The surface this nanobody covers is a patchwork of helices, loops and short stretches of strand on a putative pyridoxine/pyridoxamine 5'-phosphate oxidase from Actinomycetes. It includes the end of a helix, a group of aromatic and other nonpolar side chains, and a scattering of charges.

Target sequence: MSAQLPDKLKALLDSPVFVVVATAQPDGSPHASPVWIKRDGDDVLFSTTVDRRKPKNIQHDPRVSVVVVPPDSPYTYAEIRGTAEMTTEGGQELIDELSMKYTGKKYREFNPAAAQDAERLVVRITPRKIVGTL

Starting nanobody: QVQLQESGGGLVQPGGSLRLSCAASGFTFSDYAMSWVRQAPGEGREWVSSINSEGDYRYYADSVKGRFTIARDNVKNTLYLLMDSLKSDDTAVYYCAKHTLSRLGFPIFYYWGQGTQVTVSS

In silico complex, binder last:
């Protein structure tokens, strides 16, 4: 059962804010790092490649946590607890859209070394619970 | 140094229109994504819209989608916000902002201009 994002959180996610995504490693230990994101309705999308840590973790345990801290207010945050699904469909389109949102340039213009990247994945996070002080 | 100067605000009746401008200098304007952000009295800053460096990808907050249009002129180094169907809830100081990424790979959201006041009278 998915949760609805509050309007204030939607506005924050639509801005070029970075979020931190946490996943569970096979031994249960946490892994967390920042990602570029896009909102699609109540879902949160991010881009990665097949050989990265997050996709490997999600294959074992699809539960994820997404933490957003507004840049001007470090005592205010939201955490989206959800489940992730992955697809290769639309992978290149998503990383280009994210790059344009955050950097103003398509991804290969921003990072020419991306020509050697493994296949792109779209990770779709469906919210299950939202907590925090937004 | 980076300078952003907003203009075009004013007093308007509900349903009216305004066009905001932001003159940019001190950086290569065409290399950066840009945003509009607003702040109503007694509230935090609210992101309104962003545009990529070439101007062909545009994003809007749900509260303004369909009513506001972001645009840029990379020859004149100017960012625009075309505001239609204005409501009292749109009353705020509007700021132009430049996107910048930190050296650690996290986005730092840029520089604020001085702002321009938009007031939608009841």
């Amino acid at each position: 059962m998915s949760a609805q994002l509050p309007d204030k959180l939607k506005a924050l996610l639509d801005s070029p804010v970075f979020v931190v995504v946490a996943t569970a490693q096979p031994d249960g230990s946490p892994h967390a790092s920042p990602v570029w994101i896009k909102r699609d309705g109540d879902d949160v999308l991010f881009s990665t490649t097949v050989d990265r840590r997050k996709p490997k973790n999600i294959q074992h345990d699809p539960r994820v946590s997404v933490v957003v801290v507004p840049p001007d207010s470090p005592y205010t945050y939201a955490e989206i607890r959800g489940t992730a699904e992955m697809t290769t469909e639309g992978g290149q389109e998503l990383i280009d859209e994210l790059s344009m949102k955050y950097t103003g340039k398509k991804y290969r213009e921003f990072n020419p070394a991306a020509a050697q990247d493994a296949e792109r994945l779209v990770v779709r996070i469906t919210p299950r619970k939202i907590v925090g002080t937004l | 140094q980076v300078q952003l100067q907003e203009s075009g605000g004013g007093l308007v009746q509900p349903g009216g229109s305004l066009r905001l401008s932001c003159a940019a200098s001190g950086f290569t304007f065409s290399d950066y994504a840009m945003s509009w952000v607003r702040q109503a009295p007694g509230e935090g800053r609210e992101w309104v819209s962003s545009i990529n460096s070439e101007g062909d990808y545009r994003y809007y907050a749900d509260s303004v989608k369909g009513r506001f249009t972001i645009a840029r002129d990379n020859v004149k180094n100017t960012l625009y916000l075309l505001m239609d169907s204005l409501k009292s809830d749109d009353t705020a100081v509007y700021y132009c902002a430049k996107h910048t990424l930190s050296r650690l790979g996290f986005p730092i959201f840029y520089y604020w201009g001085q702002g321009t006041q938009v007031t939608v009278s009841s």

Target residues E97 to T103 form the helix end, leading into G104, while P16, F18, P34 and W36 supply nonpolar surface. Numbering is sequential along each chain and follows no antibody scheme. Every structure here, and every gain or loss in binding, comes from computation rather than measurement.

## Variant 1: S50V

S50V, in CDR2, is predicted to weaken binding relative to the starting design. The serine only grazes target P16, and with valine the nanobody cannot be placed reliably. A branched, nonpolar side chain may fit this spot poorly.

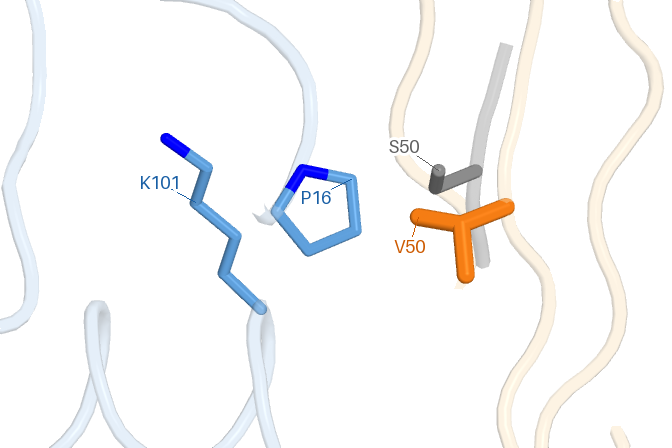
S50V beside target P16 and K101, with the old side chain in gray, the new one in orange and target residues in blue. Here and below, any dashes link polar atoms that lie close in one sampled model; the text follows the consensus of the predictions, so the two can differ.

## Variant 2: L104G and P107L

With L104G and P107L in CDR3, predicted affinity is lower than at the start. Binder P107 rests against target F18 and Y102, while L104 has no consistent partner. The variant's binding position is uncertain, perhaps because adding glycine and removing proline both loosen the loop.

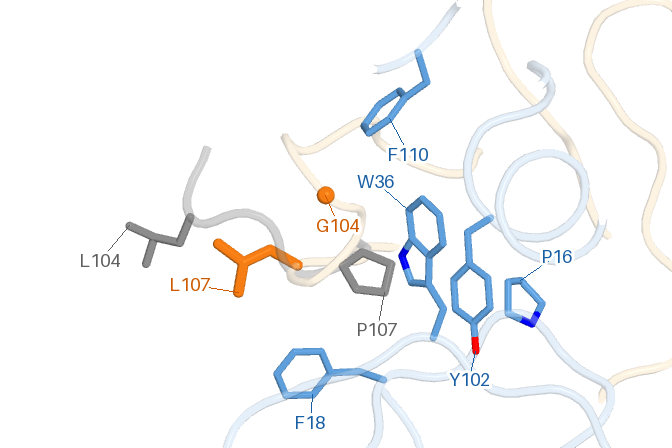
P107L and L104G with target P16, F18, W36, Y102 and F110.

## Variant 3: A33Q and Y59F

Together, A33Q in CDR1 and Y59F in CDR2 are predicted to improve binding. Alanine hardly reaches the target's helix end, whereas the longer glutamine hydrogen bonds to the backbone of target K101. Binder F59 loses the tyrosine's bond to the target E97 backbone but lies against target P16 as well as K101.

Elsewhere, binder N52 takes over from S53 in bonding to target G104, binder E43 forms a salt bridge with target K8, and binder E54 no longer sits near the like charge of target E109. Neither swap can be credited alone, and both enter the current lead.

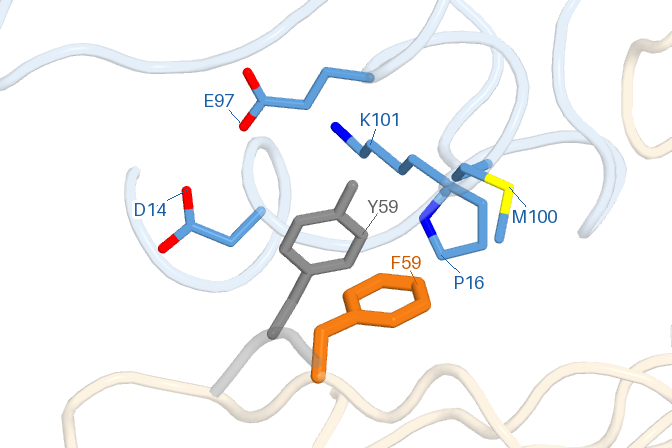
Y59F with target D14, P16, E97, M100 and K101.

## Variant 4: H99V and P107M

The CDR3 pair H99V and P107M is expected to make a much weaker binder. In the current lead, the histidine meets target P16 and the proline meets target Y102. No dependable complex emerges without those two rings, which may provide both packing and loop shape.

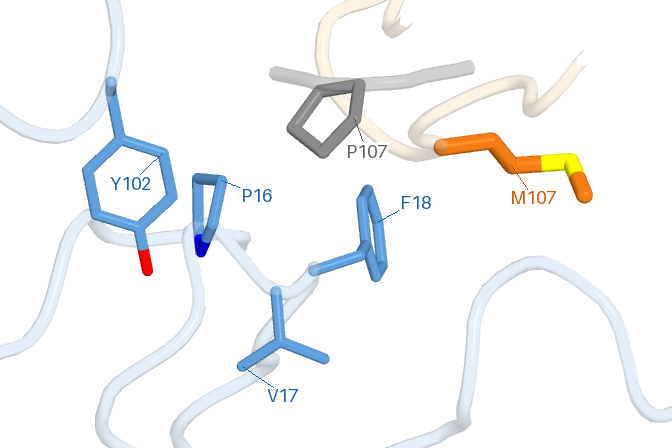
P107M, laid onto the earlier design's pose, with target P16, V17, F18 and Y102.

## Variant 5: F59T and S102T

F59T in CDR2 and S102T in CDR3 are predicted to strengthen binding greatly. The local contacts do not explain this: the phenylalanine's packing against target P16 and K101 is gone, and neither threonine holds a steady contact.

The gains appear elsewhere. Binder Q33 adds hydrogen bonds to the backbone of target Y102 and T103, and binder Y111 bonds to target D72, suggesting that the nanobody seats itself differently. Both swaps are carried into the current lead.

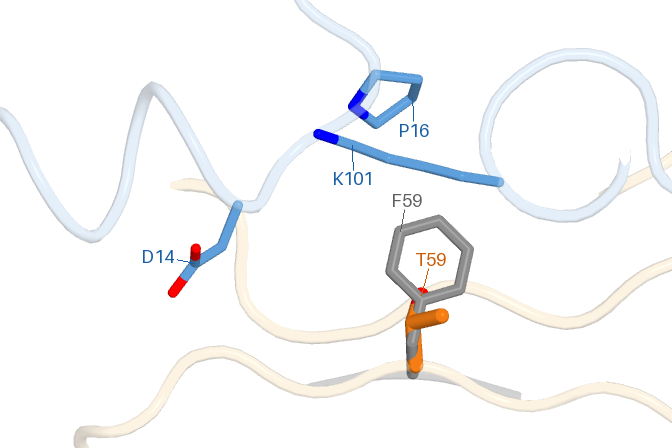
F59T with target D14, P16 and K101.

## Variant 6: L101I and L104Y

Predicted affinity is much lower with L101I and L104Y in CDR3. Isoleucine still leans on target T103, but tyrosine loses the leucine's faint contact with target P34 and W36. Hydrogen bonds from binder Q33 to target T103 and binder Y111 to target D72 also disappear, so the disturbance seems to spread beyond the swapped sites.

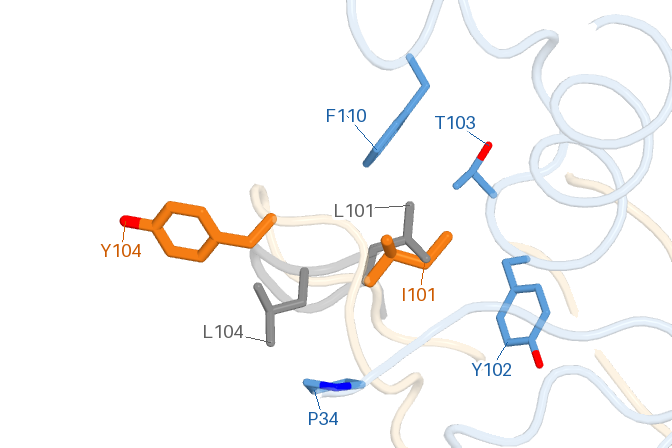
L101I and L104Y with target P34, Y102, T103 and F110.

## Variant 7: N52Q and P107Y

Combining N52Q in CDR2 with P107Y in CDR3 is predicted to impair binding severely. The current lead's N52 bonds to the target G104 backbone, and its P107 sits against target P16. Both replacements are larger and may not fit, though the modelled complex is too uncertain to show this.

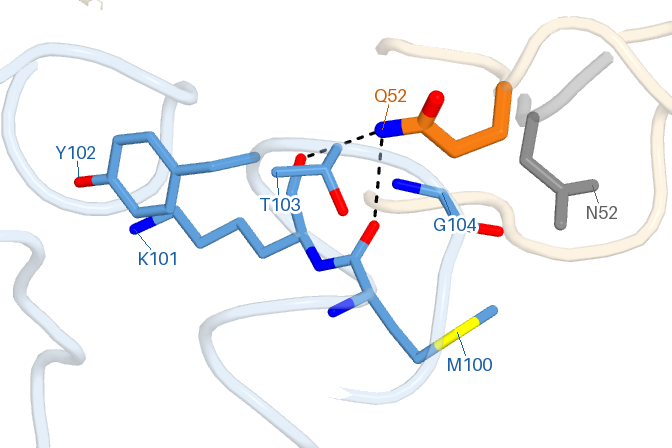
N52Q with target M100, K101, Y102, T103 and G104.

## Variant 8: Q33M and L101F

A nanobody carrying Q33M and L101F is expected to be a far weaker binder. Binder Q33 hydrogen bonds to the backbone of target Y102, T103 and G104, while binder L101 touches T103. Methionine lacks the amide for those bonds, and phenylalanine adds bulk nearby. Either could explain why no reliable placement is found.

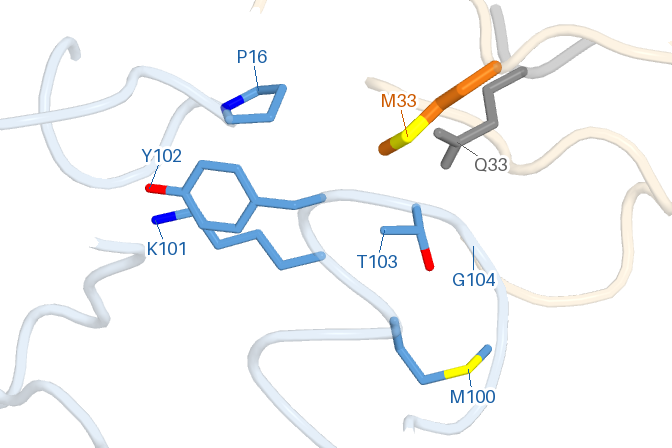
Q33M with target P16 and M100 through G104.

## Variant 9: Y57E and P107I

Y57E in CDR2 and P107I in CDR3 are predicted to weaken binding sharply. The tyrosine lies against target M100 and the proline against target P16, and the variant has no convincing binding position. A charged glutamate is probably a poor partner for methionine, but losing proline could matter as much.

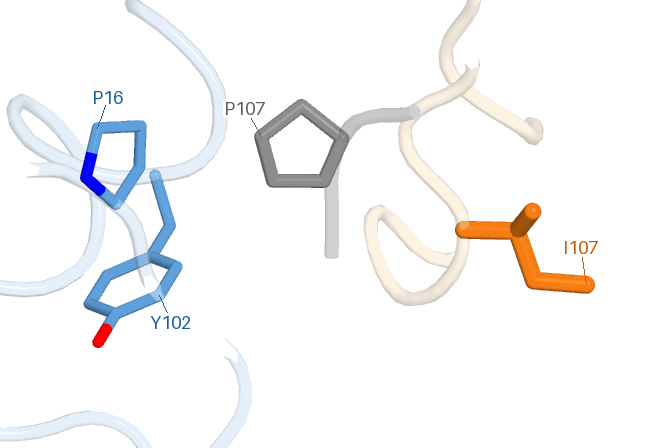
P107I, laid onto the earlier design's pose, with target P16 and Y102.

## Variant 10: S50F and F106V

With S50F in CDR2 and F106V in CDR3, predicted affinity is far lower. Binder F106 nestles among target F18, P34, V35, W36 and Y102, a patch that valine is probably too small to fill. Replacing the serine with a ring may also crowd target P16. The resulting complex is too uncertain to separate these effects.

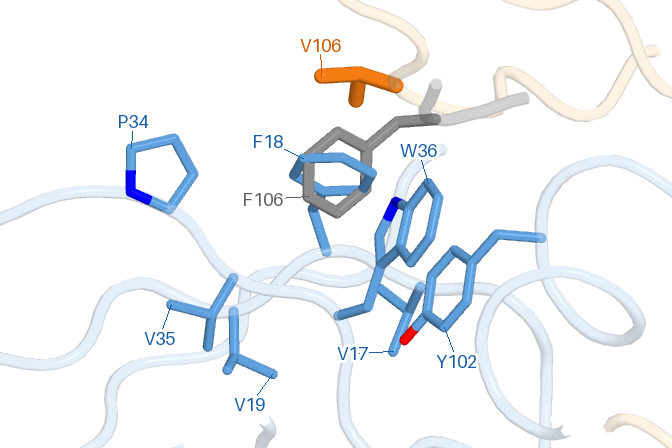
F106V with target V17, F18, V19, P34, V35, W36 and Y102.

## Variant 11: N52S

On its own, N52S is predicted to impair binding substantially. The shorter serine only brushes target G104 and loses the asparagine's backbone hydrogen bond. Bonds from binder Q33 to target Y102 and binder Y111 to target D72 go too. New packing by binder H99 on target P16 and binder W112 on D72 apparently cannot compensate.

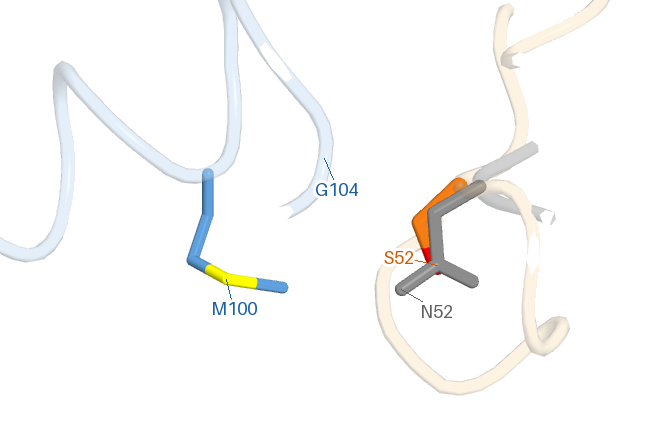
N52S with target M100 and G104.

## Variant 12: Q33H

The single swap Q33H is expected to give a much weaker binder. Glutamine bonds to the backbone at the target's helix end, whereas histidine leaves the binding position unresolved. Histidine can form hydrogen bonds too, but its rigid ring probably cannot match the reach and angles of the flexible amide side chain.

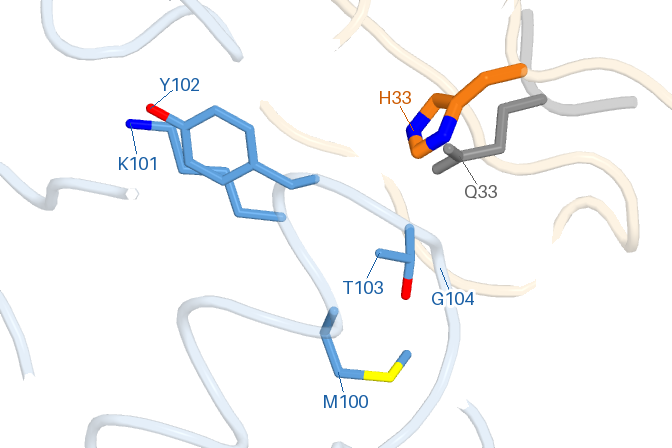
Q33H with target M100 through G104.

## Variant 13: L101V and Y111F

L101V and Y111F, both in CDR3, are predicted to weaken binding. Valine keeps the contact with target T103. Phenylalanine, lacking the tyrosine's hydroxyl, loses both the hydrogen bond and the packing with target D72. That loss is a plausible cause, although the smaller valine may contribute.

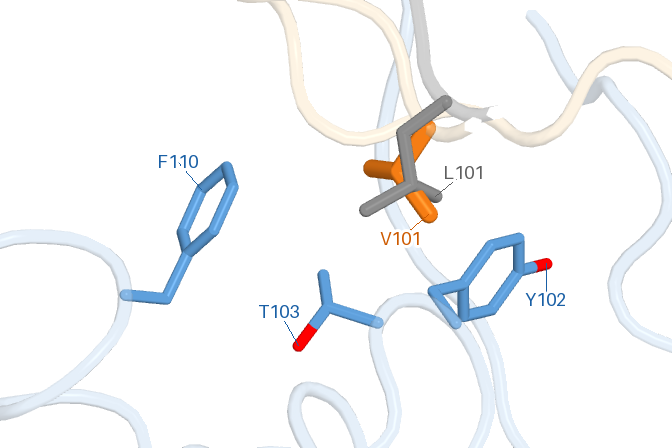
L101V with target Y102, T103 and F110.

## Variant 14: Q33N and N52L

Predicted affinity falls steeply with Q33N and N52L. Both original side chains hydrogen bond to the target backbone around G104, and the variant yields no trustworthy complex. Asparagine keeps an amide at binder position 33 but may fall short, while leucine's side chain cannot hydrogen bond at all.

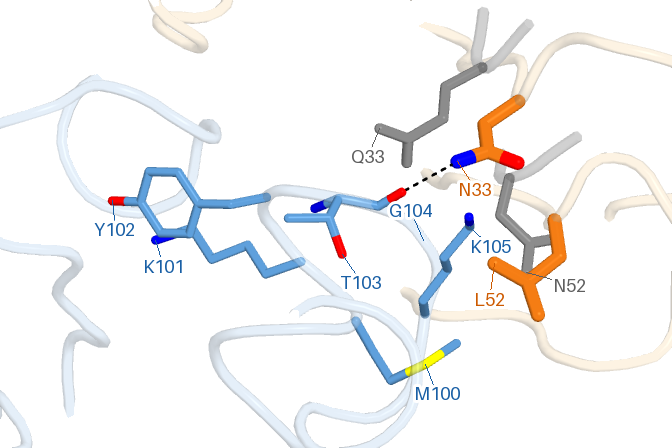
Q33N and N52L with target M100 through K105.

## Variant 15: Y110K

Y110K in CDR3 is predicted to improve binding. Neither tyrosine nor lysine keeps a steady hold on the target, but binder L101 gains packing against target F110. The benefit may therefore be indirect, through a small adjustment of the loop. The swap joins the current lead.

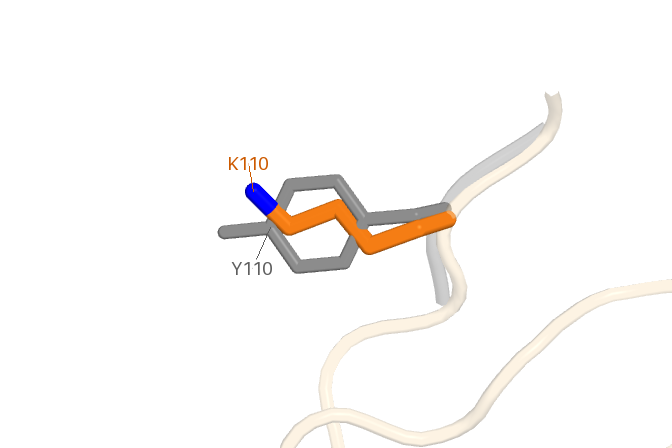
Y110K, with no target residue close enough to be drawn.

## Variant 16: Q33M

With Q33M alone, predicted affinity is lower than for the current lead. Methionine only skims target M100 through G104, without the glutamine's backbone bonds, and binder L101 loses its contact with target F110. Similar length seems to be no substitute for the amide.

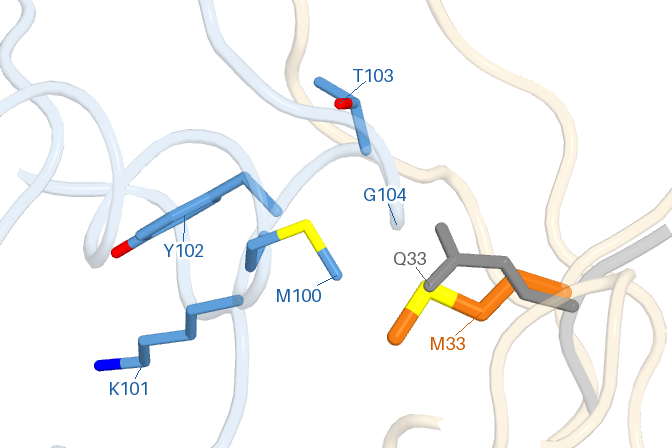
Q33M with target M100, K101, Y102, T103 and G104.

## What this target wants

The best design is variant 15, which carries A33Q, Y59T, S102T and Y110K and is expected to be a much stronger binder than the start.

Final nanobody: QVQLQESGGGLVQPGGSLRLSCAASGFTFSDYQMSWVRQAPGEGREWVSSINSEGDYRTYADSVKGRFTIARDNVKNTLYLLMDSLKSDDTAVYYCAKHTLTRLGFPIFKYWGQGTQVTVSS

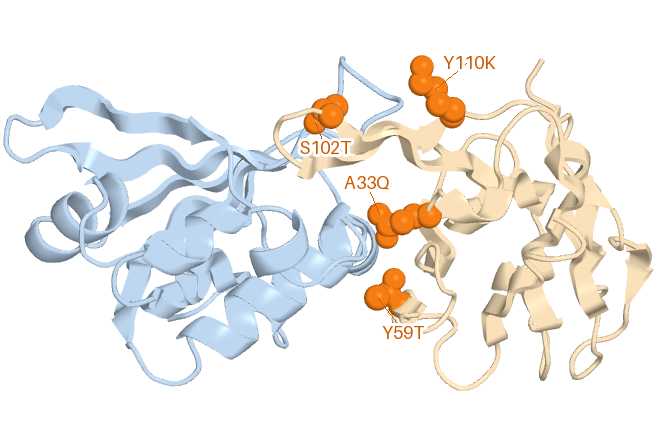
The whole final complex, with the target in pale blue, the binder in pale orange and side chains that differ from the start as orange spheres.

The predictions most clearly favor amides that reach the backbone at the target's helix end: glutamine at binder position 33 for target Y102, T103 and G104, and asparagine at 52 for G104. Single swaps support both choices.

They also favor keeping the nonpolar packing, with binder F106 in the patch around target F18 and W36, binder P107 on target P16, binder Y57 on target M100 and K101, and binder L101 on target T103 and F110. Tyrosine looks preferable at binder position 111 too. These preferences come from paired swaps, so each is less certain. In the final model, framework residues E43, R45 and D62 add salt bridges to target K8, D72 and R39 respectively, though no variant tests them.

The predictions argue against removing or resizing either amide, enlarging binder S50, shrinking F106 or replacing P107. They favor threonines at binder positions 59 and 102, taken together, and lysine at 110, all of which appear to help without steadily touching the target.